The target is a DUF4248 domain-containing protein from Bacteroidales.

Target sequence: MRQTKCIIVHLTGKRKTLAFGSIAAIFHHLTPEQVGCGYDYLRRAGLSGGGTVVTKRAIIQQTTLLTAPRGAGDGADD

Starting antibody Fv, numbered sequentially along each chain: VH: QVQLVQSGAEVKKPGASVKVSCKAFGYTFTDHTIHWVRQAPGQGLEWVGWISPKDGATNYAQKFQGRVTMTRDTSISTAYMELSRLRSDDTAVYYCARPDLDSTTLGIWGQGTMVTVSS VL: DIQMTQSPSSVSASVGDRVTIACRASESVDDDLNWYQQRPGKAPQLLIYAADNLESGVPSRFSGSGSGTDFTLTINSLQPEDFATYYCQQNTLFPYTFGGGTKLEIK

Predicted structure:
Amino acid sequence: MRQTKCIIVHLTGKRKTLAFGSIAAIFHHLTPEQVGCGYDYLRRAGLSGGGTVVTKRAIIQQTTLLTAPRGAGDGADD
Amino acid sequence: QVQLVQSGAEVKKPGASVKVSCKAFGYTFTDHTIHWVRQAPGQGLEWVGWISPKDGATNYAQKFQGRVTMTRDTSISTAYMELSRLRSDDTAVYYCARPDLDSTTLGIWGQGTMVTVSS
Amino acid sequence: DIQMTQSPSSVSASVGDRVTIACRASESVDDDLNWYQQRPGKAPQLLIYAADNLESGVPSRFSGSGSGTDFTLTINSLQPEDFATYYCQQNTLFPYTFGGGTKLEIK
């Protein structure tokens, strides 16, 4: 099982939840206005310690993406 | 009254650069993203990118990556779009726009700036 | 990128007619679909957001419907001021993309 950082953004007004691999990925796909804060704010907010950021527009939390090992249920070279 | 007012028309030669301004009135400039959209004569609308006035973050459509630079001056509530290495097919009206209140859509538009690129 | 296809590209109609304009997205945009009106020489003006919500000040003869990939703008009882070009636009993913436009002309 591989553990990979995952940042969940729940857009409260739209009731839409998106998953990102990094803070930078968030702002490739969403504006600071949509999220309710910017890159530097999130980088300093302590997400890596399991913290949750709540803005006017969103709830942001870092978690772990759990995956299966490559090829665990079928042929790896398929 | 919420309003975006753009700089005047520009005539440029191929290879030059142009910088269009977009001054915001009637709201807190740093609260809202500024988007840029262009329209070639007789053609449809094309999104160029956005800038966040609060922190200067940007996102550009891949077509413009490397040629467009968006900046802002928060002291005068003004956003800028600069397009370099101009070609004749960059001739267009360039609009700035911002999202509406609780909408993610572009509801407030500047009047447009005609940029003509000709030899 | 999400491609937006509008049809028809133009339509001729008379005052009082009902007109429908179609917009298809190349992949699902959920309800993140907007409609704009543009009169000659003017900036686009938002009519409908989130597929079916009228922007403030837009007459009730305009309506939107659809979700996912297929959307429709309907104008009931056309008025002289409605002869313009109409664009759909998705705002679910960057780059935001617009349909090619539908020019509504007086017959």

All structures and binding effects described here are computed predictions, and none has been measured.

Trial 1 makes heavy-chain Asp55Leu in CDR-H2, where the aspartate grazes target Pro32, Gly38 and Tyr39. The variant ranks far lower than the starting design, which remains the current lead. No reliable pose emerges, but this edge of the interface may suit a polar side chain better than a hydrophobic one.

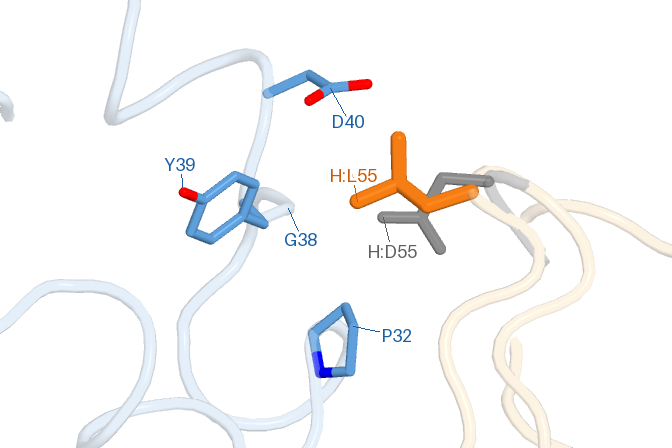
Heavy-chain Asp55Leu is overlaid on the earlier pose near target Pro32, Gly38, Tyr39 and Asp40, with the old side chain gray, the new one orange and the target residues blue. In every panel, a dashed line is a polar contact in that particular model; only those that persist from model to model count as bonds in the text.

Trial 2 tests heavy-chain Leu101Asp in CDR-H3, replacing a leucine in marginal contact with target Arg57. Predicted affinity is essentially unchanged, and the swap is not kept. Neighboring heavy-chain Asp102 gains a backbone hydrogen bond to that arginine, but the new aspartate forms no salt bridge, suggesting that this side chain contributes little.

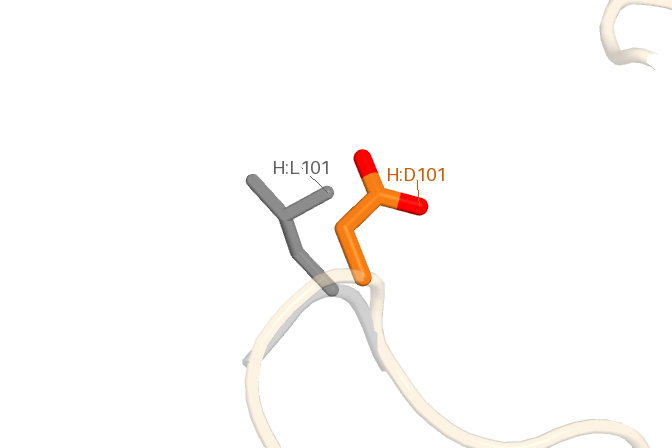
Heavy-chain Leu101Asp is shown with the old binder overlaid on the new pose and no target residue near enough to draw.

In trial 3, heavy-chain Thr33Ser alters a CDR-H1 residue that hydrogen-bonds to target Glu33 through both backbone and side chain. Predicted affinity is much lower, so threonine stays. The variant cannot be placed with confidence. Serine retains the hydroxyl, which suggests that threonine's methyl branch matters for packing or for holding the local shape.

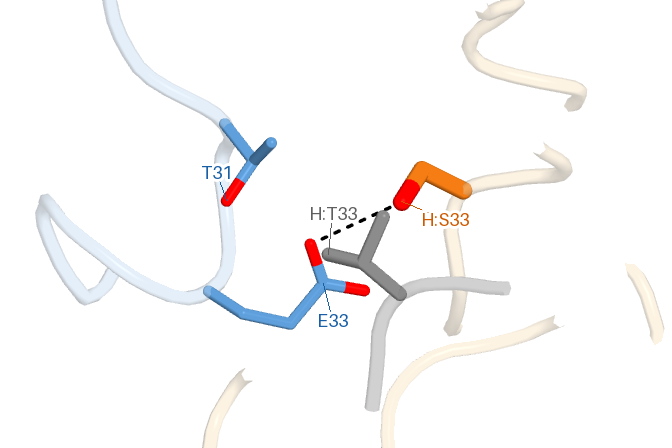
Heavy-chain Thr33Ser is shown beside target Thr31 and Glu33.

Trial 4 combines heavy-chain His32Ser/Pro99Ala with light-chain Phe94His. In CDR-H1, His32 hydrogen-bonds to and rests against target Glu33, which Pro99 of CDR-H3 only brushes. In CDR-L3, Phe94 lies against target His29, Leu30 and Thr31. The combination ranks higher and becomes the current lead.

Heavy-chain Ser32 gives up the hydrogen bond, while Ala99 of the same chain now fits against target Glu33. Light-chain His94 contacts target His28, His29 and Leu30, hydrogen-bonds to the backbone of the first and pairs backbone to backbone with the second. Elsewhere, heavy-chain Trp50 gains contact with target Phe27, and light-chain Asp32 loses its salt bridge to target Lys16. A closer overall fit may explain the gain, but no single swap can be credited.

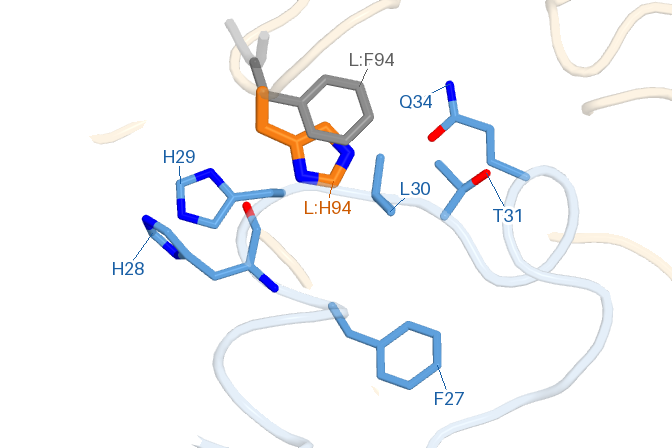
Light-chain Phe94His is shown with target Phe27 through Thr31 and Gln34.

Trial 5 introduces light-chain His94Leu, replacing the histidine that lies along target His28 to Leu30 and hydrogen-bonds to their backbone. Predicted affinity is higher, making this the current lead. Leucine keeps the backbone pairing with target His29 and covers target His29, Leu30 and Thr31. Its nonpolar packing appears to outweigh the lost side-chain hydrogen bond.

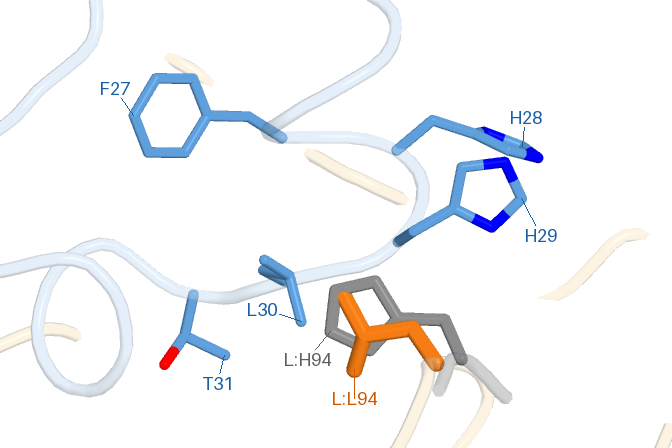
Light-chain His94Leu is shown along target Phe27 through Thr31.

Heavy-chain Ala99Leu, in trial 6, enlarges the residue resting against target Glu33. The design ranks lower, and alanine is retained. Leucine also reaches target Thr31, but heavy-chain Thr104 loses contact with target Arg57. The extra bulk may shift CDR-H3 at a cost greater than the added packing repays.

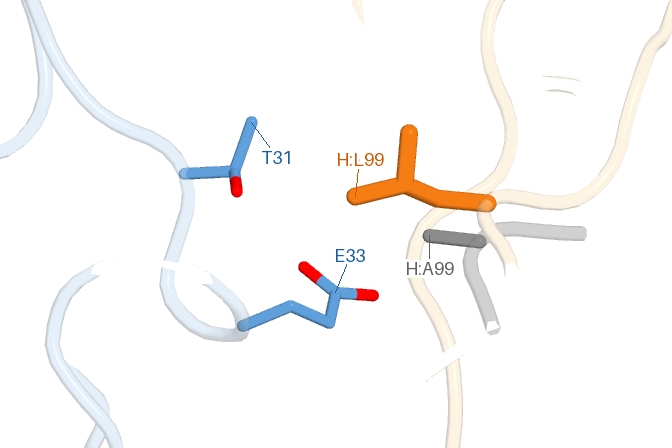
Heavy-chain Ala99Leu is shown next to target Thr31 and Glu33.

Trial 7 joins heavy-chain His35Asn with light-chain Asn91Gln/Leu94His. His35 of CDR-H1 lightly touches target Thr31. In CDR-L3, the Asn91 backbone hydrogen-bonds to target Gln34, and Leu94 covers target His29 to Thr31. The variant ranks far lower and is dropped. It yields no dependable pose. Histidine at light-chain position 94 carries a smaller penalty on its own, so one or both of the other swaps probably add to the loss.

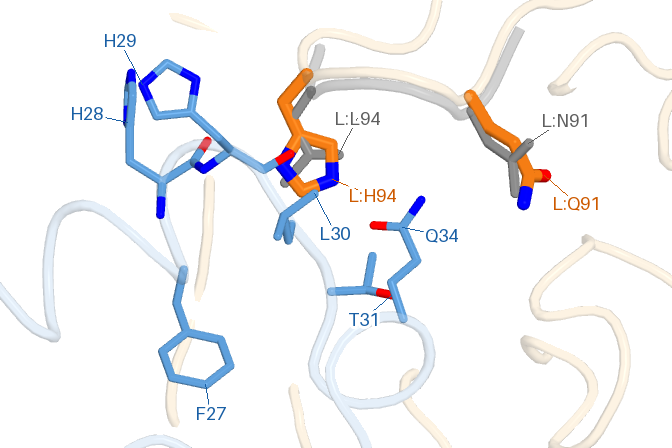
Light-chain Asn91Gln/Leu94His is shown with target Phe27 through Thr31 and Gln34.

Trial 8 pairs heavy-chain Ser32His/Thr105Ala with light-chain Leu93Pro. Heavy-chain Ser32 skims target Glu33, Thr105 in CDR-H3 has no consistent contact, and Leu93 in CDR-L3 leans on target His29. Predicted affinity is far lower, leaving the current lead in place. The restored histidine does not recover its hydrogen bond, alanine makes no steady contact, and proline scarcely reaches target His29. Heavy-chain packing on target Phe27, Glu33 and Arg57 is reduced, although new polar contacts include a salt bridge from heavy-chain Asp102 to that arginine. Proline may distort CDR-L3, but its effect is not isolated.

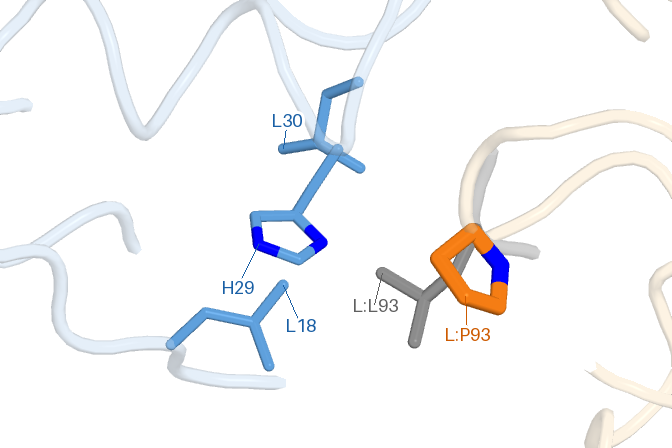
Light-chain Leu93Pro is shown near target Leu18, His29 and Leu30.

Trial 9 makes light-chain Leu93Met alone, at the same contact with target His29. The ranking is about level, and leucine stays. Methionine preserves the contact, so either hydrophobic side chain seems to serve.

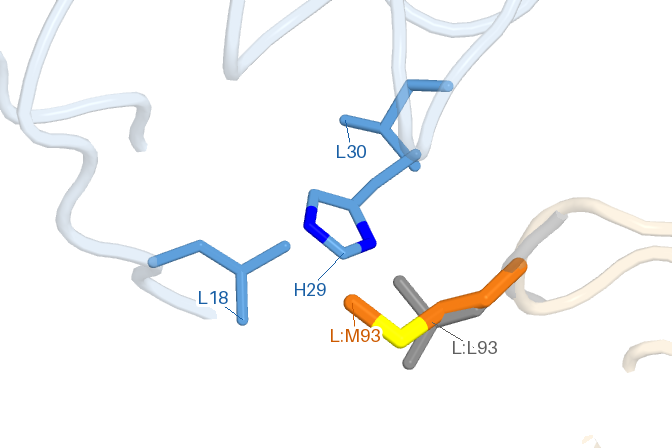
Light-chain Leu93Met is shown near target Leu18, His29 and Leu30.

In trial 10, light-chain Tyr96Val replaces a CDR-L3 ring that just reaches target Thr31 and Gln34. This variant ranks much lower and is set aside. Valine has no steady target contact. Heavy-chain Trp50 also parts from target Phe27, and heavy-chain Leu101 and Asp102 lose backbone hydrogen bonds to target Arg57. A large ring here may therefore help position the neighboring heavy-chain loops.

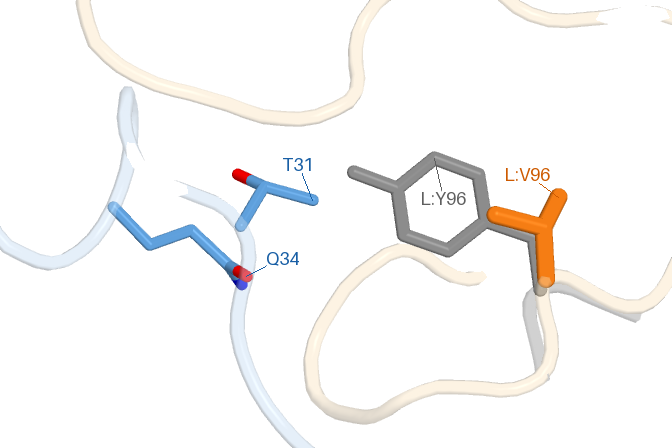
Light-chain Tyr96Val is shown with target Thr31 and Gln34.

Trial 11 tests light-chain Leu94Ala, shortening the side chain that spans target His29, Leu30 and Thr31. Predicted affinity is far lower, and the swap is discarded. Alanine keeps the backbone pairing and contact with target His29 but loses the rest of that stretch, and heavy-chain Asn59 loses a hydrogen bond to the target Phe27 backbone. New contacts from light-chain Tyr96 apparently cannot replace the missing nonpolar surface.

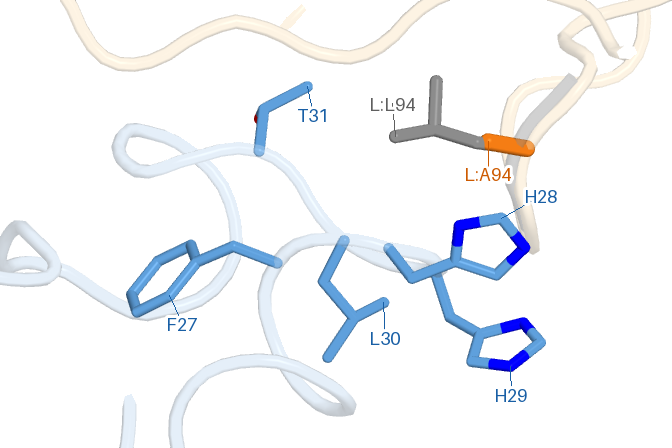
Light-chain Leu94Ala is shown along target Phe27 through Thr31.

Trial 12 makes heavy-chain Thr33Lys. In the current lead, this threonine sits against target Pro32 and Glu33 and hydrogen-bonds to the latter. The variant ranks far lower and is not carried forward. No trustworthy pose results. Lysine could in principle pair with the glutamate, but its long, charged side chain probably fits poorly at such close range.

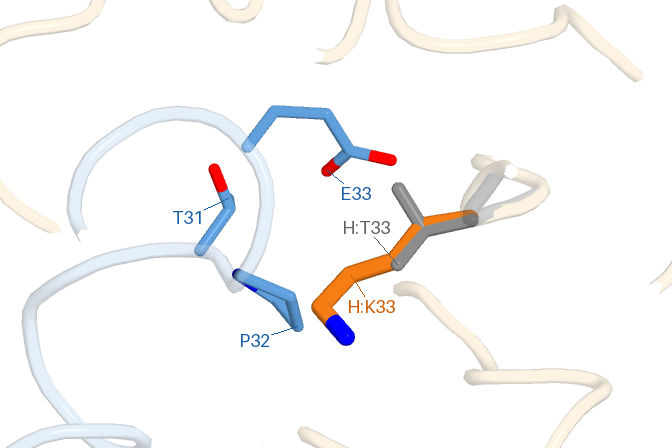
Heavy-chain Thr33Lys is overlaid on the earlier pose beside target Thr31, Pro32 and Glu33.

Heavy-chain Thr33Tyr, in trial 13, puts an aromatic residue at the same contact with target Pro32 and Glu33. Predicted affinity is again much lower, and threonine remains. The bound arrangement is uncertain, but the ring is likely too bulky and would hold its hydroxyl far from where threonine's sits.

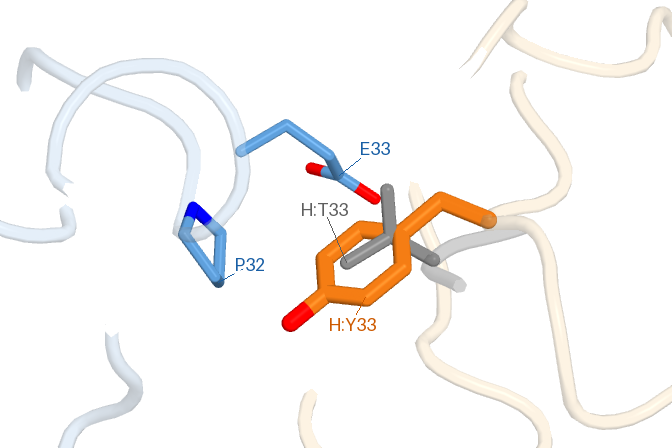
Heavy-chain Thr33Tyr is shown beside target Pro32 and Glu33.

Trial 14 introduces light-chain Tyr96Trp, where tyrosine makes only glancing contact with target Thr31 and Gln34. The design ranks higher and takes over as the current lead. Tryptophan settles against target Thr31. Its larger ring plausibly fills space that tyrosine leaves partly open, consistent with the loss seen for valine.

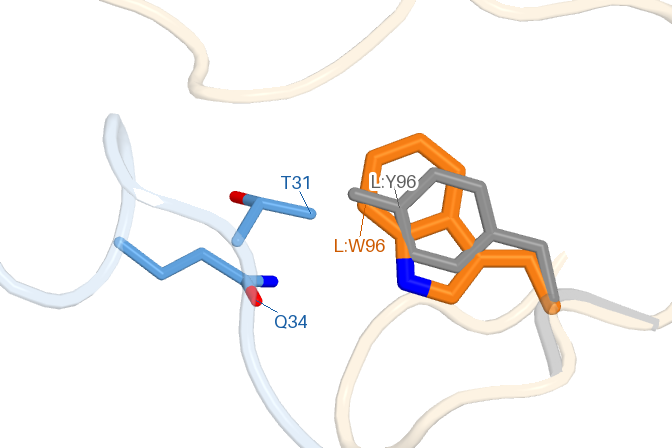
Light-chain Tyr96Trp is shown with target Thr31 and Gln34.

Trial 15 tests heavy-chain Thr33Leu, replacing the threonine that contacts target Pro32 and hydrogen-bonds to target Glu33. Predicted affinity is lower, so the current lead stands. Leucine keeps the backbone hydrogen bond and meets target Thr31 and Glu33, but loses the side-chain hydrogen bond and the proline contact. Heavy-chain Asp55, Ala99 and Thr104 also lose packing. The penalty is milder than for serine, lysine or tyrosine, although measured against a different lead in the computed ranking, suggesting that a branched aliphatic side chain supplies part of what threonine offers.

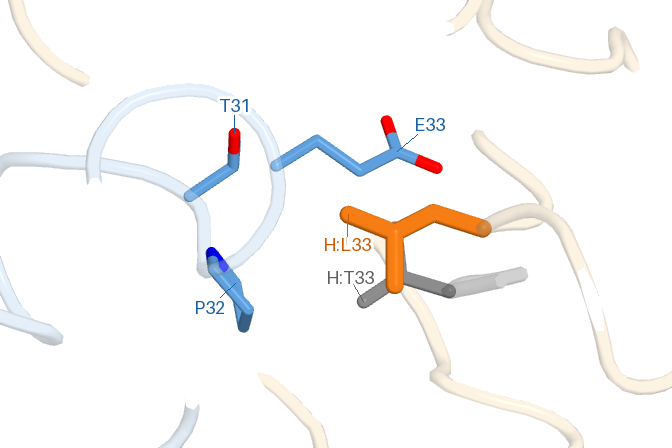
Heavy-chain Thr33Leu is shown beside target Thr31, Pro32 and Glu33.

The best design overall is that of trial 14, carrying heavy-chain His32Ser/Pro99Ala and light-chain Phe94Leu/Tyr96Trp. It ranks far higher than the starting design, and its interface is predicted with moderate confidence.

Final sequence: VH: QVQLVQSGAEVKKPGASVKVSCKAFGYTFTDSTIHWVRQAPGQGLEWVGWISPKDGATNYAQKFQGRVTMTRDTSISTAYMELSRLRSDDTAVYYCARADLDSTTLGIWGQGTMVTVSS VL: DIQMTQSPSSVSASVGDRVTIACRASESVDDDLNWYQQRPGKAPQLLIYAADNLESGVPSRFSGSGSGTDFTLTINSLQPEDFATYYCQQNTLLPWTFGGGTKLEIK

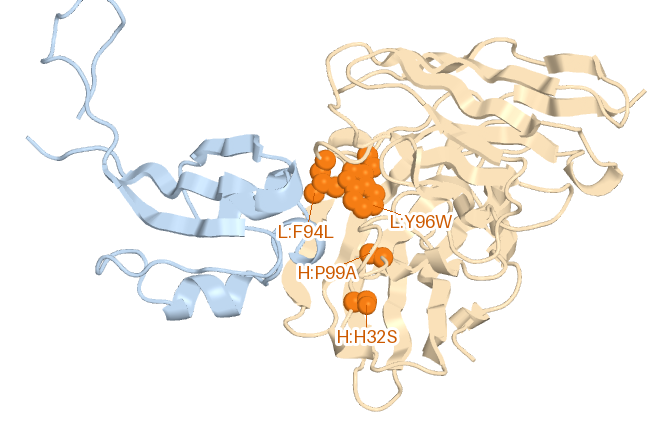
The final complex is shown with the target pale blue, the binder pale orange and the side chains that differ from the start as orange spheres.

The predictions favor a binder that fits closely around target Phe27 through Gln34. On the heavy chain, this means threonine at position 33 to pack against and hydrogen-bond to target Glu33, with a small residue such as alanine at 99. Heavy-chain Trp50 covers target Phe27, Thr31 and Pro32, while heavy-chain Asn59 bonds to the target backbone. On the light chain, they favor leucine at 94, tryptophan at 96, and leucine or methionine at 93. Around this core, light-chain Asp30, Asp31 and Asp32, which no trial varies, form modelled salt bridges with target Lys14 and Lys16, and the CDR-H3 backbone holds target Arg57.

The predictions disfavor every tested replacement of heavy-chain Thr33, leucine at heavy-chain 55 or 99, and small side chains at light-chain 94 or 96. Heavy-chain His35Asn and light-chain Asn91Gln and Leu93Pro also warrant caution, although each appears only alongside other swaps.